User: This site on a bacterial RidA family protein mixes charged side chains, nonpolar groups and exposed loop backbone. How can an antibody cover the greasy parts while satisfying the polar groups it takes away from water?

The target sequence is: MAQARQVFDNLRQTLAAAGCSFGDVVKVTLFLTDVSDRSRINSVRQEHFGASRPASTLVEVSALAVPGAKVEVEAIAVMPS

The starting antibody Fv is: VH: EVQLVESGGGLVQPGGSLRLSCAASGFTLINFGIHWVRQAPGKGLEWVGWINGFDGKTDYADSVKGRFTISADTSKNTAYLQMNSLRAEDTAVYYCARRDGILKYWGQGTLVTVSS VL: DIQMTQSPSSLSASVGDRVTITCRASQDISNRLAWYQQKPGKAPKLLIYSASSLQSGVPSRFSGSGSGTDFTLTISSLQPEDFATYYCQQFYSSRFTFGQGTKVEIK

Model: It needs to match both shape and hydrogen bonding. All structures and binding outcomes here are computed, with no binder made or measured. Binder residues are labelled heavy or light and numbered sequentially along each chain, without an antibody numbering scheme.

User: Heavy G101, in CDR-H3, hydrogen-bonds through its backbone to target G23 and D24. Is the binder predicted to be worse after heavy G101M than at the start?

Model: No, it is predicted to bind better, and this mutant becomes the running best. Methionine loses the bond to target G23, keeps the one to D24, and packs against D24, V26 and V78. Covering the two valines with a flexible nonpolar side chain probably outweighs the lost bond.

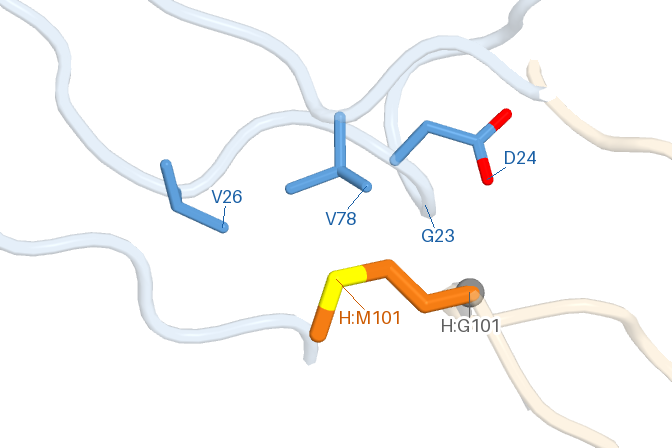
Heavy G101M near target G23, D24, V26 and V78, with the old side chain gray, the new one orange and target residues blue. In every panel, a dashed line is a polar contact in that particular model; the text goes by what most predictions agree on, which may be fewer bonds.

User: In CDR-H3, heavy R99 forms a salt bridge with target D24 and rests on P80, while heavy Y105 grazes target A51. Does the heavy R99V plus Y105E mutant bind less well than the running best?

Model: Yes, far less well in the prediction, and no reliable pose emerges. Losing the salt bridge is a plausible cause, but the two substitutions are not separated.

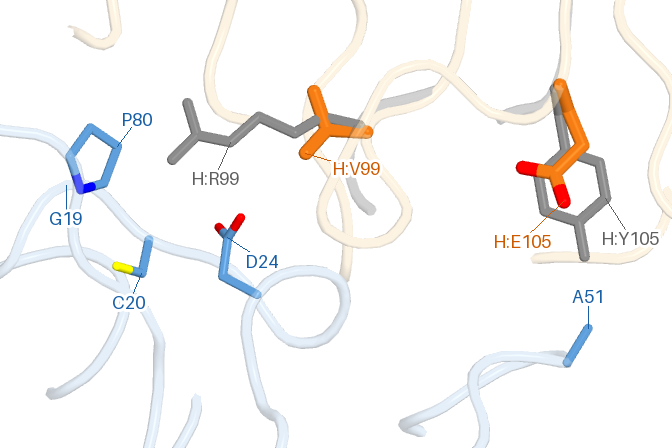
Heavy R99V and Y105E, overlaid on the earlier pose, near target D24, A51 and P80.

User: Heavy I30 in CDR-H1 leans on target R12, and light S94 in CDR-L3 on target P80. Should I prioritize heavy I30N with light S94K?

Model: No, deprioritize it; predicted binding falls sharply. Lysine still meets target P80, but asparagine hardly reaches R12, and heavy R98 loses a hydrogen bond to the target G50 backbone. Reduced packing may matter, though either substitution could be responsible.

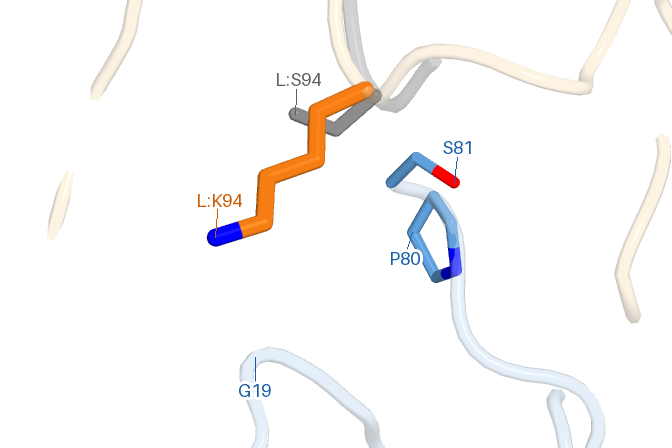
Light S94K near target G19, P80 and S81.

User: Heavy N31, in CDR-H1, hydrogen-bonds to target R12, pairs backbones with F22, and packs against F22 and H48. True or false: heavy N31Y strengthens binding.

Model: False; predicted binding gets much weaker, with no dependable pose. The bulky ring probably cannot fit where the small amide makes its bond.

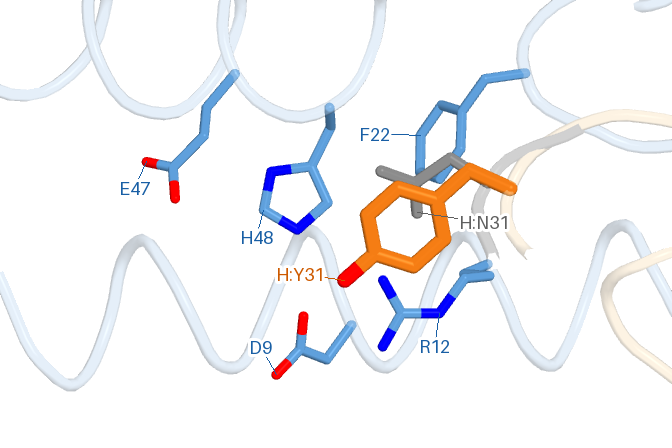
Heavy N31Y, overlaid on the earlier pose, near target R12, F22 and H48.

User: Heavy Y105 only brushes target A51. Is the binder worse after heavy Y105F than the running best?

Model: No, it is predicted to bind about the same, so tyrosine stays. Phenylalanine makes the same faint contact, although heavy M101 stops packing against target D24. The hydroxyl appears to contribute little.

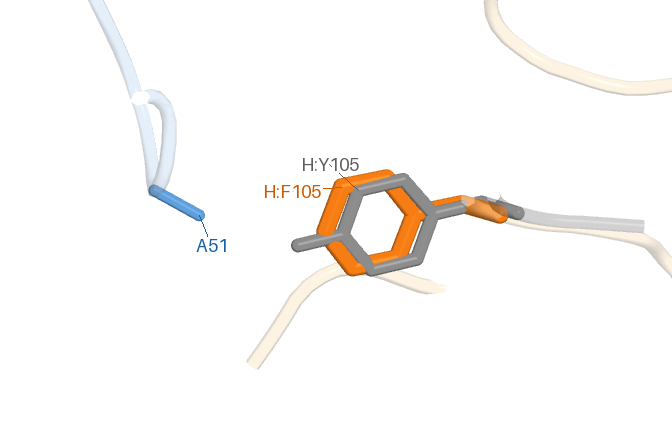
Heavy Y105F beside target A51.

User: Light Y92, in CDR-L3, lies against target S81 and hydrogen-bonds to it through its backbone. Does the light Y92L mutant bind less well?

Model: No, about as well by prediction, and the running best stands. Leucine gives up the packing but retains the backbone bonds, which suggests that the main chain matters more here than the ring.

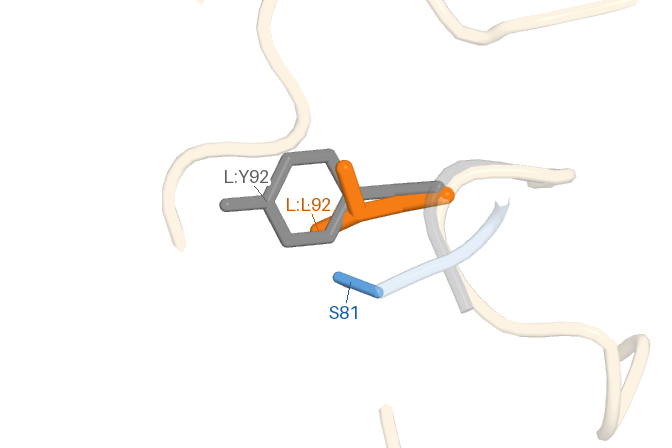
Light Y92L beside target S81.

User: Given that heavy N31 contacts target R12, F22 and H48, should I prioritize heavy N31Q?

Model: No, deprioritize it; computed binding falls steeply, and the pose is uncertain. Glutamine offers the same amide one carbon farther out, so exact reach seems to matter as well as polarity.

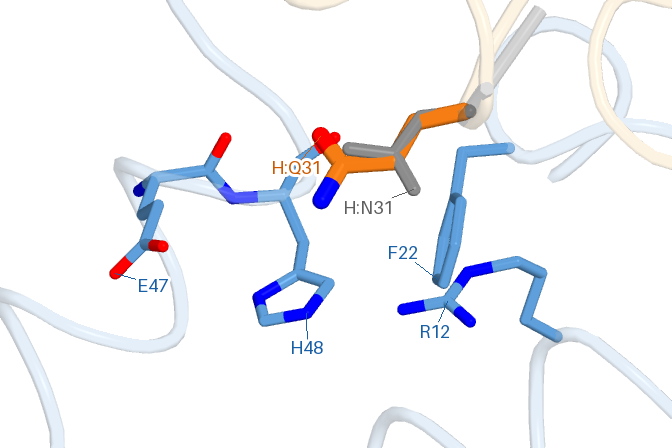
Heavy N31Q near target R12, F22, E47 and H48.

User: Heavy D100, in CDR-H3, sits against target G23. True or false: heavy D100T strengthens binding.

Model: False; modelled binding gets far weaker, without a trustworthy pose. Threonine removes a charge and branches close to the backbone, which might disturb the loop. The modest original contact does not explain so large a loss.

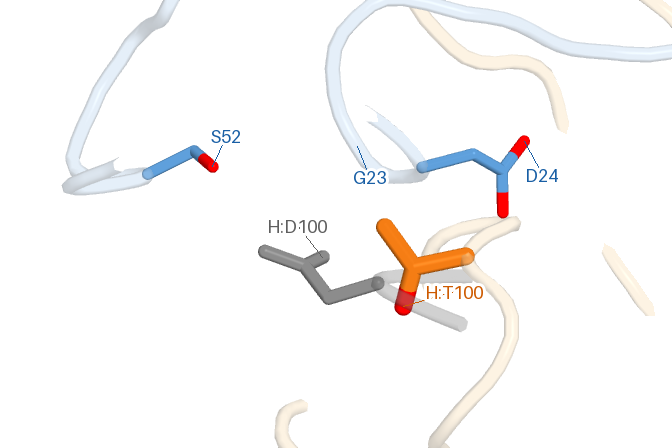
Heavy D100T, overlaid on the earlier pose, near target G23, D24 and S52.

User: Heavy F54, in CDR-H2, covers R12, Q13 and A16 on a target helix, and light Y92 holds target S81. Is the binder worse after heavy F54N with light Y92T?

Model: Yes, it is predicted to bind far worse and cannot be placed with confidence. Two aromatic rings give way to small polar groups, which may be costly to bury, but the pair does not show which substitution does the harm.

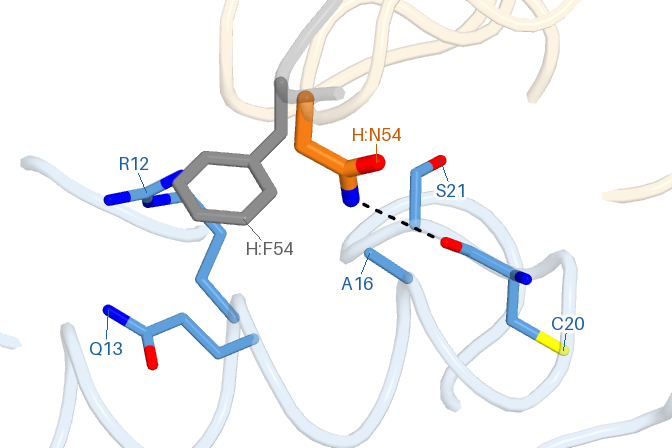
Heavy F54N near target R12, Q13 and A16.

User: Heavy F32, in CDR-H1, nestles against target F22, G23, F49 and G50. Does the heavy F32L mutant bind less well than the running best?

Model: Yes, much less well by prediction, with no convincing pose. Leucine is also hydrophobic, so this patch probably needs the breadth and flatness of a ring beside the target's two phenylalanines.

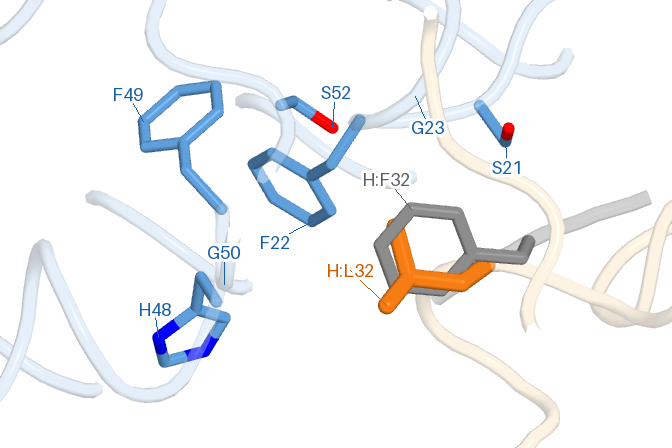
Heavy F32L near target F22, G23, F49 and G50.

User: Heavy F54 lies on the target helix and light Y92 on target S81. Should I prioritize heavy F54G with light Y92F?

Model: There is no particular reason to; predicted binding is essentially unchanged, and neither substitution is kept. Light F92 retains packing and a backbone bond with target S81. Glycine only skims target R12 and A16, but heavy D55 now packs against A16, perhaps compensating. Losing the heavy F54 ring is therefore unlikely to explain by itself the mutant containing heavy F54N.

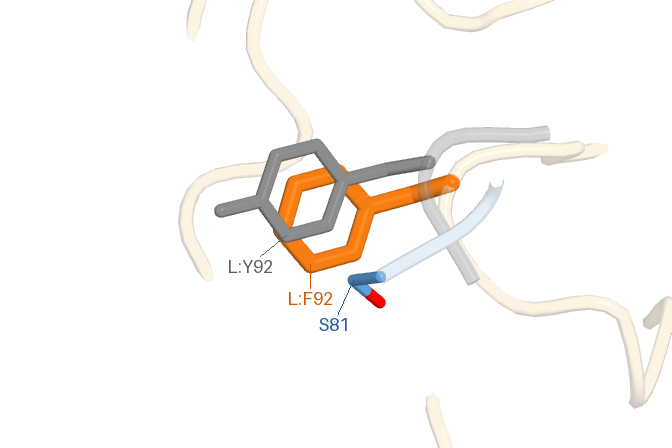
Light Y92F beside target S81.

User: Heavy N31 bonds to target R12 and fits against F22 and H48. True or false: heavy N31A strengthens binding.

Model: False; binding is expected to be far weaker, and no pose is reliable. Alanine should fit easily, but its side chain cannot hydrogen-bond, suggesting that the amide actively contributes.

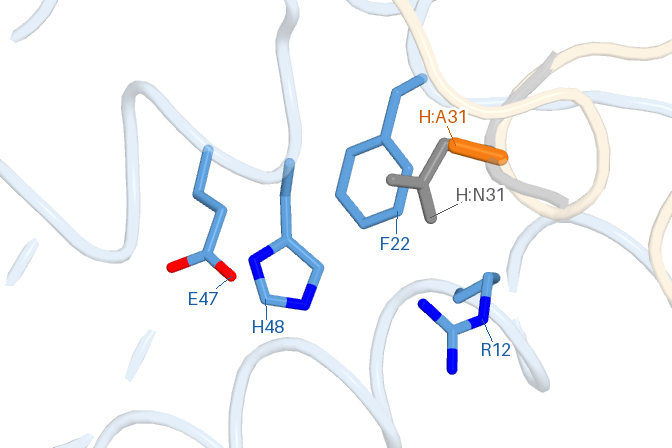
Heavy N31A, overlaid on the earlier pose, near target R12, F22 and H48.

User: Heavy M101 has a backbone bond to target D24 and packs against D24, V26 and V78. Is the binder worse after heavy M101N?

Model: Yes, it is predicted to bind worse. Asparagine preserves the contacts with target D24 but loses both valines, supporting the idea that methionine helps through nonpolar reach.

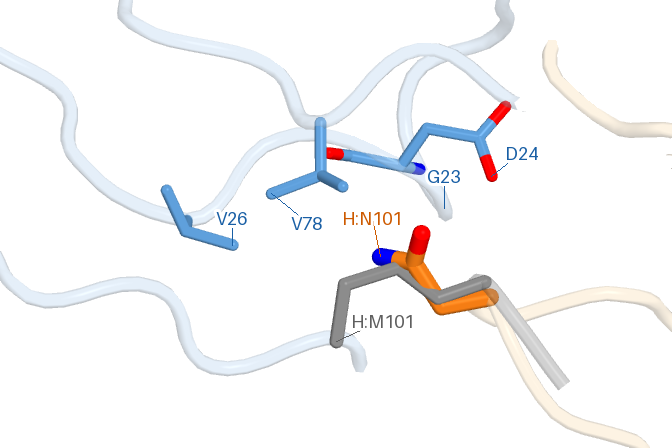
Heavy M101N near target D24, V26 and V78.

User: Heavy G33, in CDR-H1, scarcely meets target S21, while heavy F54 covers target R12, Q13 and A16. Does the heavy G33I plus F54Y mutant bind less well?

Model: No, it is predicted to bind far better, and both substitutions join heavy M101 in the running best. Isoleucine packs against target C20 and S21, and its backbone hydrogen-bonds to S21. Tyrosine keeps the same helix contacts. Filling the space beside the target loop is a likely reason, though neither substitution is tested alone.

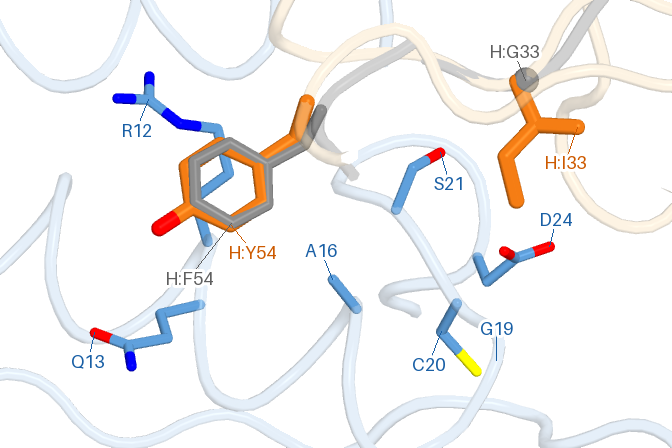
Heavy G33I and F54Y near target R12, Q13, A16, C20 and S21.

User: Heavy N31 now bonds to the target E47 backbone as well as contacting R12, F22 and H48. Heavy F32 rests on target F22, G23 and F49. Should I prioritize heavy N31S with F32I?

Model: No, deprioritize it; predicted binding drops greatly. Serine keeps target R12 and F22 but loses E47 and H48, and isoleucine merely grazes S21 and G23. Heavy R98 and D100 gain hydrogen bonds to target S52, and heavy Y105 settles on target A51. These apparently cannot replace the lost CDR-H1 fit.

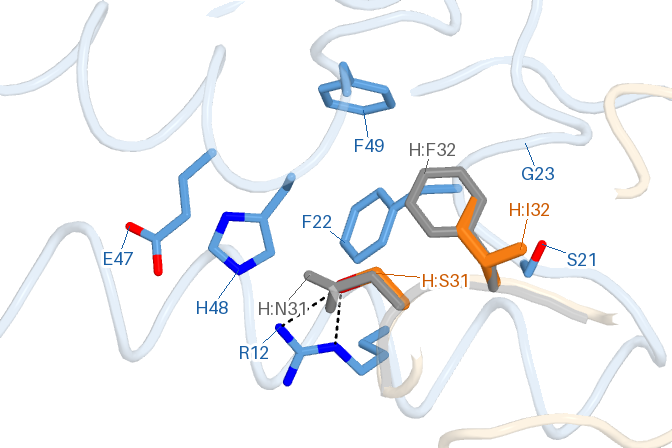
Heavy N31S and F32I near target R12, F22, E47, H48 and F49.

User: Heavy D55, in CDR-H2, lightly touches target A16. True or false: heavy D55F strengthens binding.

Model: False; computed binding gets much weaker. The ring packs against target A16 and A17, so the contacts do not explain the loss. Aspartate's charge or its influence on loop shape may matter.

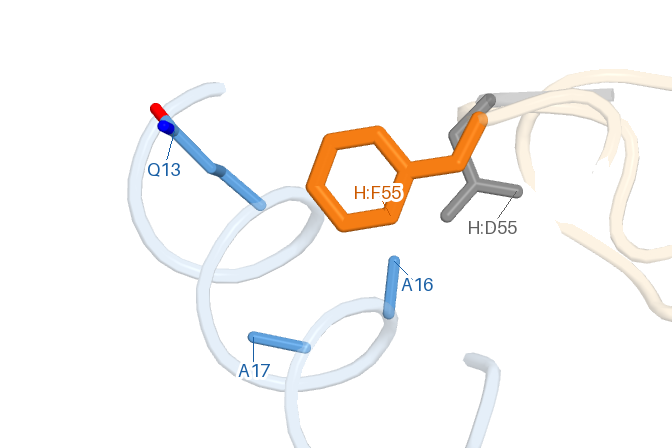
Heavy D55F near target Q13, A16 and A17.

User: Heavy F32 meets target F22, G23 and F49, and heavy Y54 meets target R12, Q13 and A16. Is the binder worse after heavy F32A with Y54H?

Model: Yes, far worse in the prediction, with no credible pose. Removing the heavy F32 ring is the likelier cause, given the leucine result, although histidine may contribute.

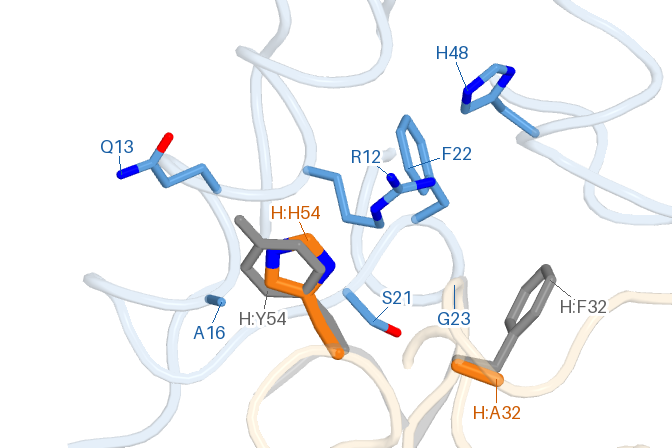
Heavy F32A and Y54H, overlaid on the earlier pose, near target R12, A16, F22 and G23.

User: Heavy D100 now just brushes target G23, D24 and S52, while light Y92 packs and pairs backbones with target S81. Does the heavy D100L plus light Y92L mutant bind less well?

Model: Yes, it is expected to bind far less well. Heavy L100 packs against target G23, light L92 keeps backbone bonding to target S81, and heavy N31 gains a bond to the target H48 backbone, none of which explains the drop. Since light Y92L is neutral in an earlier background, suspicion falls on losing the aspartate.

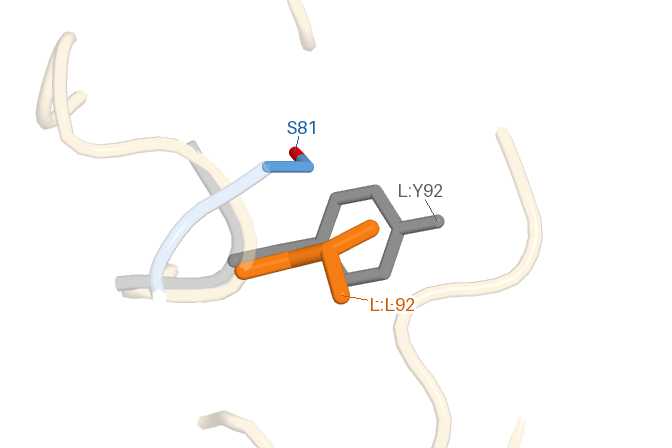
Light Y92L beside target S81.

User: Which design is best overall?

Model: The one carrying heavy G33I, F54Y and G101M. It is predicted to bind far better than the start, with a confidently modelled interface.

Its sequence is: VH: EVQLVESGGGLVQPGGSLRLSCAASGFTLINFIIHWVRQAPGKGLEWVGWINGYDGKTDYADSVKGRFTISADTSKNTAYLQMNSLRAEDTAVYYCARRDMILKYWGQGTLVTVSS VL: DIQMTQSPSSLSASVGDRVTITCRASQDISNRLAWYQQKPGKAPKLLIYSASSLQSGVPSRFSGSGSGTDFTLTISSLQPEDFATYYCQQFYSSRFTFGQGTKVEIK

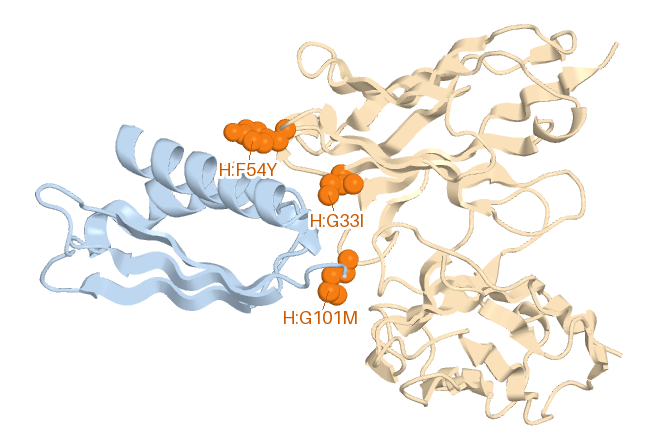
The whole final complex, with the target pale blue, the binder pale orange and side chains that differ from the start as orange spheres.

User: What does this target want from a binder?

Model: The predictions favor a close heavy-chain fit around target G19 through D24. In CDR-H1, that means asparagine at heavy 31 for precisely placed hydrogen bonds and phenylalanine at heavy 32 against target F22 and F49. They favor a long nonpolar side chain at heavy 101 to reach target V26 and V78, and the combination of heavy I33 on the target loop with heavy Y54 on the helix. The best design also keeps heavy R99 paired with target D24, heavy N52 bonded to the target C20 backbone, and heavy I30 against target R12.

Light 92 tolerates leucine or phenylalanine with backbone bonding intact, and heavy 105 can spare its hydroxyl. The predictions argue against resizing heavy N31, making heavy F32 aliphatic, putting a short polar residue at heavy 101, or trading heavy D55 or D100 for greasier side chains, even where that adds contact.